# A nanobody against a Micrococcaceae PKD domain-containing protein

The surface this nanobody covers takes in a short, arginine-bearing helix, the loop that follows it and a nearby strand. It belongs to a PKD domain-containing protein from Micrococcaceae. All structures here are computed, as is every verdict on whether a change helps binding, harms it or leaves it alone; nothing is measured.

Target sequence: MPVVTLADFRRLDIRPSTIESDTGGFGLIRAHTNFYATEEVQTLNTTMLDQDVAIQAIPVQWTWNYGDGSSPRTTSAPGGPQREFNEETPTSHAYQDTGTYPVSVTTAYRGQFSVNGGPWIAIPGTASVPSTPVEADIWRSEAKNVADDCAENPTGWACGDPFVDQ

Starting nanobody: QVQLQESGGGLVQAGGSLRLSCAASGNISSINSMGWYRQAPGKEREFVASIDRDGVTDYADSVKGRFTISRDNAKNTVYLQMNSLKPEDTAVYYCAVSSGDQWGRLSYIKYWGQGTQVTVSS

Modelled complex:
Amino acid sequence: MPVVTLADFRRLDIRPSTIESDTGGFGLIRAHTNFYATEEVQTLNTTMLDQDVAIQAIPVQWTWNYGDGSSPRTTSAPGGPQREFNEETPTSHAYQDTGTYPVSVTTAYRGQFSVNGGPWIAIPGTASVPSTPVEADIWRSEAKNVADDCAENPTGWACGDPFVDQ
Amino acid sequence: QVQLQESGGGLVQAGGSLRLSCAASGNISSINSMGWYRQAPGKEREFVASIDRDGVTDYADSVKGRFTISRDNAKNTVYLQMNSLKPEDTAVYYCAVSSGDQWGRLSYIKYWGQGTQVTVSS
């Protein structure tokens, strides 16, 4: 009877989560910049001891590094899009300074396997798979200066764009 | 950035023992899993052993039962106890840190040590 161990599972080519951003990584200091991850069960099929074995990697935990020295944040869900600007989500982050920051997520996958289409058998433990980082590009708003200009010239170039200084 | 410093290599007769050490420094809070690869002359680097923060170990089939990996989390150091050494264990042994906790492929390794030579004479 084939057995898939944690060591076998950690040797699989498990794909990392992909990081998504509502704004393509652009944000403002002290506002919540939102990131969320893909969530996908992956199935790999192989042969062990001349038997068909299906192995699933199931994402169960996401640990975020926001790239600014803050403590990592761990969630049990991948997050999702913001509904409105500056909404705090379980996976959003408020940066304190302007700059560019490498944001990454490490996804913990639990595993299970099935022999010849039989019942799923749990693999104890997890595999941790880090993402490729994405860039957070964090700017400073000067909305008061822009608002004064917009009151006097409402068609000015900055009146529809809150991101005019970084 | 993590720096890895190996020690403990040397020359030993077949059937003998050696203990390798690897001390990690730098951004050590990012380390989840550490281990060892080896490279014999004219061969590819091959996985030897790994250990994660919780003490879960893995071994290449060629060393199971002879080698033991252990970890001292307070010192950020891993050890490889190598018993019943054979001439085919002769290699440069590299300490390694995985980018996560996966092993087996060289592409999973984020940091490498400089290597320490182990030579087993017949």

Residues are numbered sequentially along each chain, with no antibody numbering scheme. Each round makes one or more replacements in the reference, the best design so far, which at first is the starting nanobody.

## The helix arginines and the neighboring strand

What happens when the binder takes D58Y in CDR2 and D101E in CDR3? The model finds it much less likely to bind. In the reference, D58 rests against target A7 and forms a salt bridge with R11, while D101 pairs with target R10, touches A127 and hydrogen-bonds to the backbone of S128. The variant has no dependable placement on the target, and the two replacements cannot be judged separately.

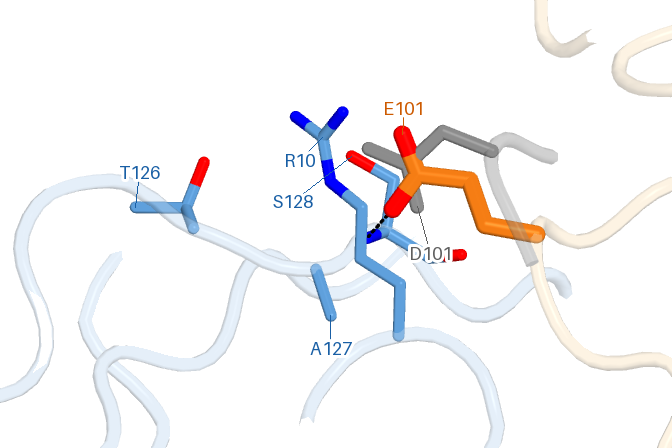
Binder D101E beside target R10, T126, A127 and S128, with the old side chain gray, the new one orange and target residues blue. The close-ups each come from a single predicted structure, whose polar contacts are dashed; the description keeps to bonds found in a majority of the models.

How does the binder fare with D52W in CDR2 and S99E in CDR3? Its predicted chance of binding falls sharply. D52 makes a salt bridge with target R10, which tryptophan cannot supply, and S99 only grazes target P130. No reliable complex emerges; the missing charge is a plausible cause, though the added glutamate may contribute.

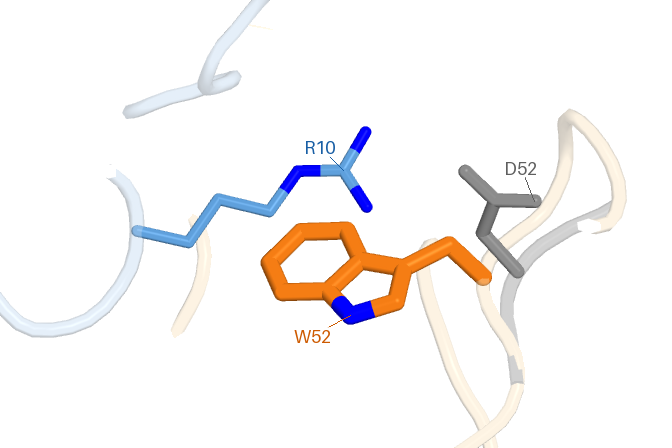
Binder D52W near target R10, with the variant overlaid on the reference pose.

What about D58A together with Y108L in CDR3? By the model, binding becomes far less likely. Alanine cannot pair with target R11, and leucine lacks the hydroxyl that presumably makes binder Y108's hydrogen bond to the target's L12 backbone. Either loss could explain why the variant finds no settled position.

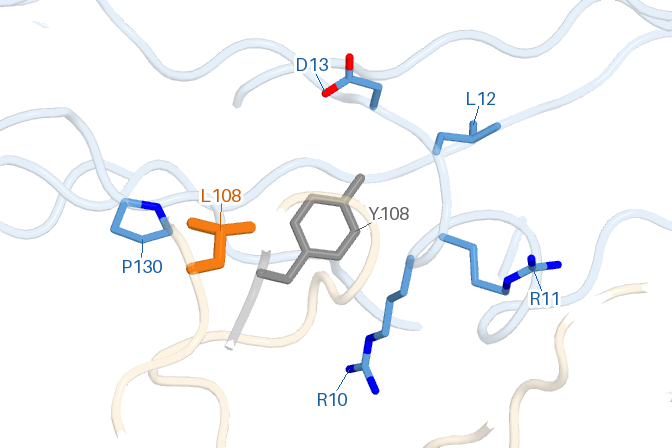
Binder Y108L with target R10, R11, L12, D13 and P130.

Where does pairing D58G with D101E lead? This design is less likely to bind, by the model, though the drop is milder than in the first round. Glycine gives up the acid facing target R11, while glutamate keeps its charge but adds a carbon, perhaps too much reach for the site between target R10 and S128. The placement is again uncertain.

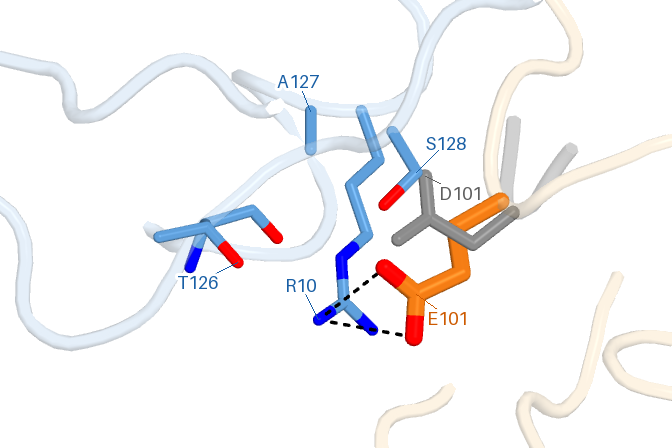
Binder D101E with target R10, T126, A127 and S128.

What does D58Y do alone? It leaves the binder much less likely to bind in the prediction. A bulky, neutral ring replaces the carboxylate that meets target R11, and no convincing pose remains. This isolates position 58 and suggests that its charge, its small size or both matter.

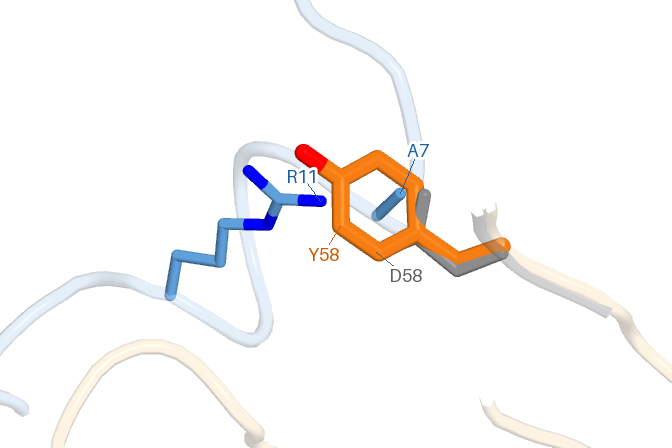
Binder D58Y near target A7 and R11, superimposed on the reference pose.

## CDR3, the strand edge and the helix

How do S99R and Q102D, both in CDR3, compare with the reference? The model rates the binder about as likely to bind, so the reference stays. Binder R99 lies against target P130 and hydrogen-bonds to the S131 backbone. D102 still touches target R10 but lacks the glutamine's hydrogen bonds to the R10 and L12 backbone.

The pose also shifts: binder Y108 trades its bond to target L12 for contact with P130, and binder D58 leaves target A7. Gains and losses appear to cancel.

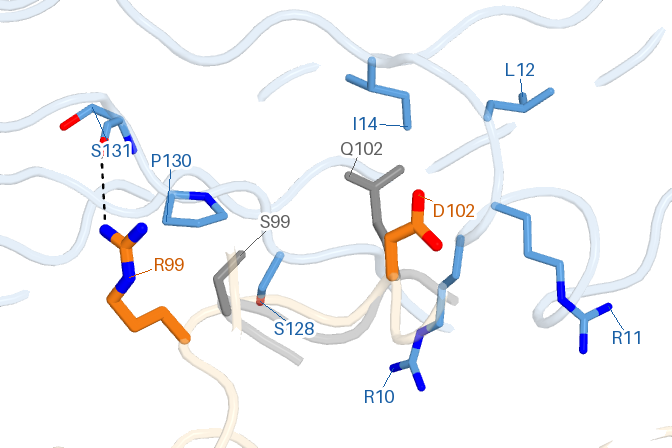
Binder Q102D and S99R among target R10, R11, L12, I14, S128, P130 and S131.

What follows from D58S with S99Y? Binding is predicted to be far less likely. Serine is polar but cannot form a salt bridge with target R11, and tyrosine brings a large ring where the binder only brushes target P130. The model cannot place the variant reliably, as with the other changes at position 58.

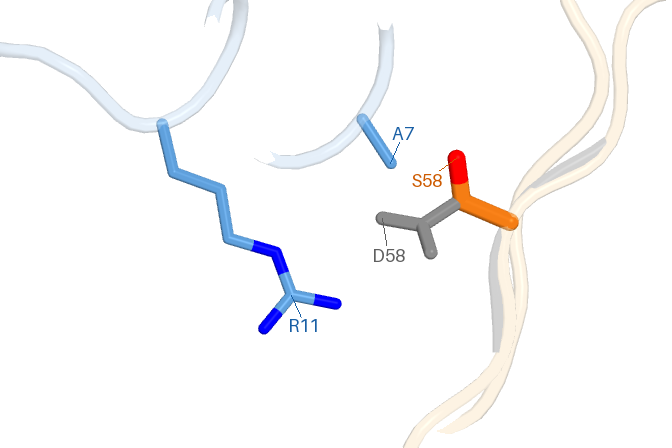
Binder D58S near target A7 and R11, laid over the reference pose.

And if CDR3 carries D101N and L106P? The modelled likelihood of binding drops steeply, with no trustworthy pose. Asparagine keeps the shape of binder D101 but loses the charge that pairs with target R10. Binder L106 has no lasting target contact, yet proline restricts the backbone and could reshape the loop, so either may be responsible.

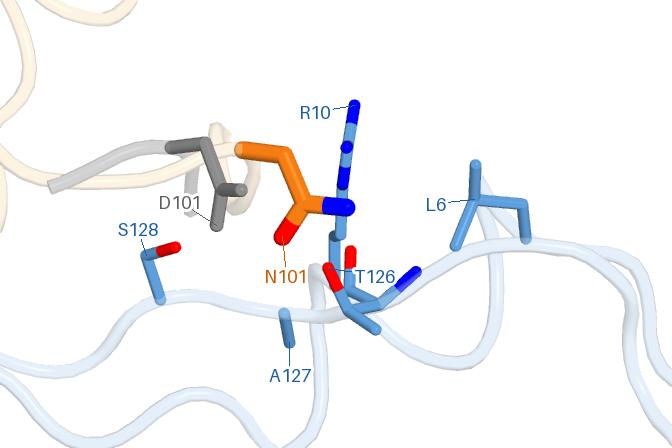
Binder D101N with target L6, R10, T126, A127 and S128, overlaid on the reference pose.

What is the effect of S99K by itself? The model considers this binder much less likely to bind. The serine's faint contact with target P130 gives way to a long, positive side chain, and the complex becomes uncertain. Arginine is tolerated here alongside Q102D, so length or charge alone is no clear explanation.

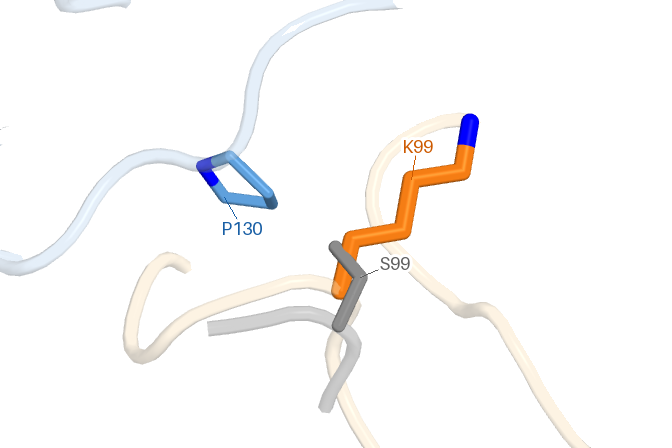
Binder S99K beside target P130.

## The salt bridges around R10 and D13

How does D52Y combine with G100E in CDR3? The pair makes binding far less likely, by the model. Tyrosine removes an acid facing target R10, while glutamate adds bulk where binder G100 skims target S128 and P130. Lost charge or crowding could account for the absence of a dependable pose.

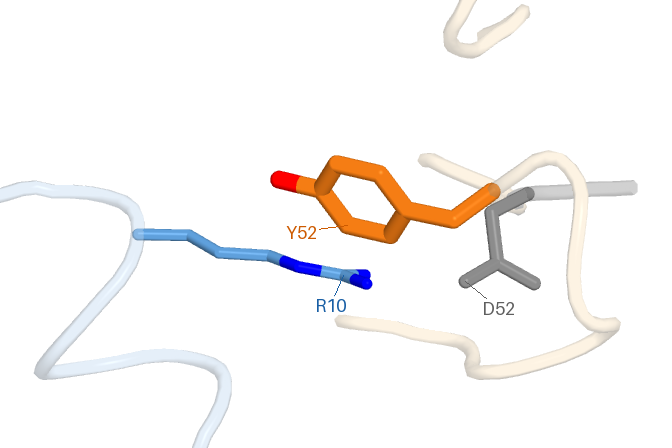
Binder D52Y near target R10, superimposed on the reference pose.

What comes of R105H in CDR3? The prediction is a binder much less likely to bind. R105 lies along target D13 and forms a salt bridge with it, whereas histidine is shorter and mostly uncharged at neutral pH. This single replacement leaves no reliable placement, suggesting that D13 needs a long, positive partner.

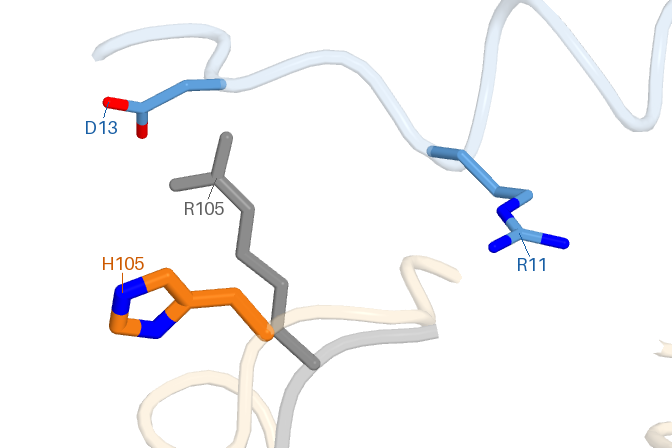
Binder R105H with target R11 and D13.

What do D101G and Y108V produce? The computed chance of binding is far lower. Glycine strips away the side chain that pairs with target R10, and valine's side chain cannot hydrogen-bond to the target's L12 backbone. The variant has no settled pose, and the blame cannot be divided.

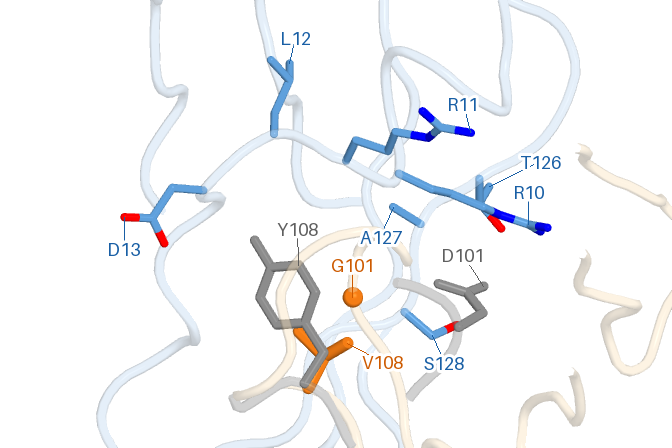
Binder D101G and Y108V with target R10, R11, L12, D13, T126, A127 and S128, laid over the reference pose.

## CDR3 and the rim of the interface

What does the CDR3 replacement I109V do? It makes the binder more likely to bind, by the model, and this design becomes the reference. Neither isoleucine nor the slightly smaller valine keeps a steady contact with the target, so the contacts do not explain the gain.

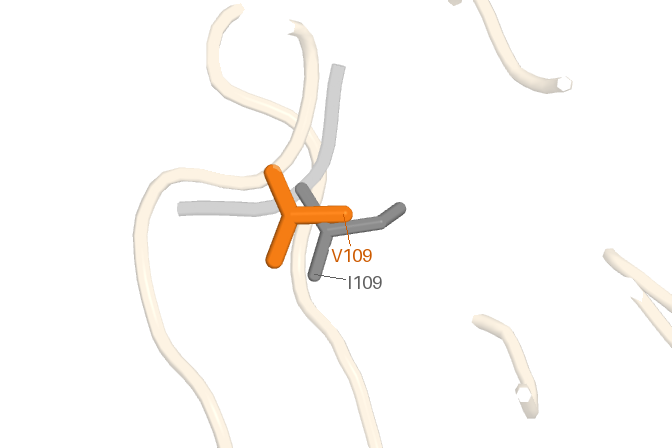
Binder I109V, with no target residue near enough to be drawn.

How do G104Y and K110Q, also in CDR3, work on this reference? Predicted binding becomes more likely, and both are carried forward. Neither old residue has a lasting target contact; now Y104 lies against target R11 and Q110 brushes P130. An aromatic ring can suit an arginine's flat, charged end, though neither replacement is tested alone.

Elsewhere, binder S29 meets target P72, S99 hydrogen-bonds to target T106, and Y108 reaches target V129. In exchange, the binder loses the contacts of framework F47 with target R11 and of D58 with A7, along with Q102's bond to the L12 backbone.

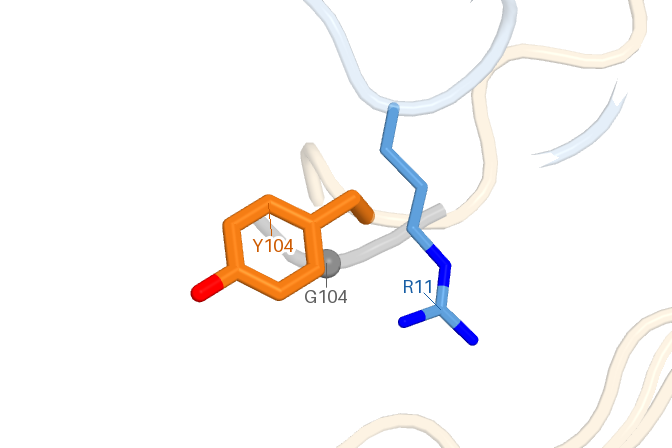
Binder G104Y beside target R11.

What happens with S29I in CDR1 and Q102Y? The model makes this variant much less likely to bind, and the reference stays. Binder I29 touches target P72 just as serine does. Y102 rests on target R10 but loses the glutamine's hydrogen bond to that residue's backbone and its contact with V129. Since D102 also lacks that bond in a tolerated design, the ring's bulk may matter more, although S29I cannot be excluded.

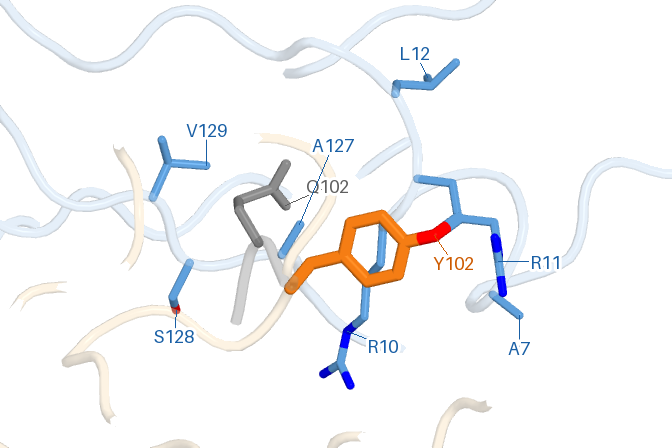
Binder Q102Y among target A7, R10, R11, L12, A127, S128 and V129.

What results from Y108I with V109I, which restores the original isoleucine? The design is more likely to bind, by the model, and becomes the reference. Binder Y108 touches target P16, V129 and P130, while I108 keeps only P130, and position 109 still has no steady contact. Binder Q102 regains its bond to the target's L12 backbone, and R105 adds one to the I14 backbone.

The smaller side chain at 108 may let the loop settle closer. Leucine and valine there appear only in the starting background, alongside the loss of an aspartate, so their poor outcomes do not rule this out.

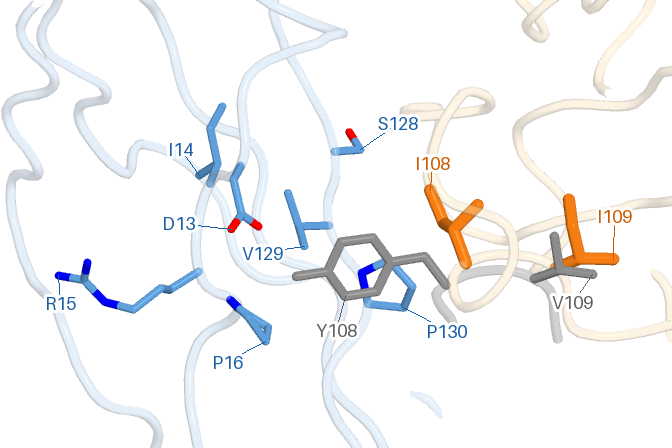
Binder Y108I and V109I with target D13, I14, R15, P16, S128, V129 and P130.

## The whole interface

This last reference is the best design overall. It differs from the start by G104Y, Y108I and K110Q, is predicted to be far more likely to bind, and has a confidently modelled interface.

Final nanobody: QVQLQESGGGLVQAGGSLRLSCAASGNISSINSMGWYRQAPGKEREFVASIDRDGVTDYADSVKGRFTISRDNAKNTVYLQMNSLKPEDTAVYYCAVSSGDQWYRLSIIQYWGQGTQVTVSS

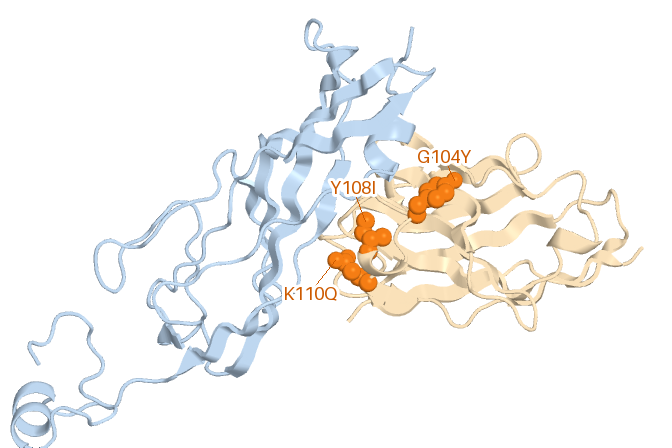
The final complex, with the target pale blue, the binder pale orange and the side chains that differ from the start as orange spheres.

The predictions favor complementary charges: binder D52 and D101 facing target R10, D58 facing R11, and R105 facing D13. Single replacements support this at 58 and 105, while the evidence at 52 and 101 comes from paired changes. Backbone hydrogen bonds accompany these salt bridges, joining binder D101 to target S128, Q102 to R10 and L12, and R105 to I14.

Around this core, the favored design has an aromatic Y104 that touches and hydrogen-bonds to target R11, a small polar S99 bonded to target T106, and a compact hydrophobic I108 against P130. The predictions argue against removing the aspartates' charges, substituting histidine at 105 or placing lysine at 99. More tentatively, they disfavor lengthening D101, crowding position 100 or putting a bulky ring at 102.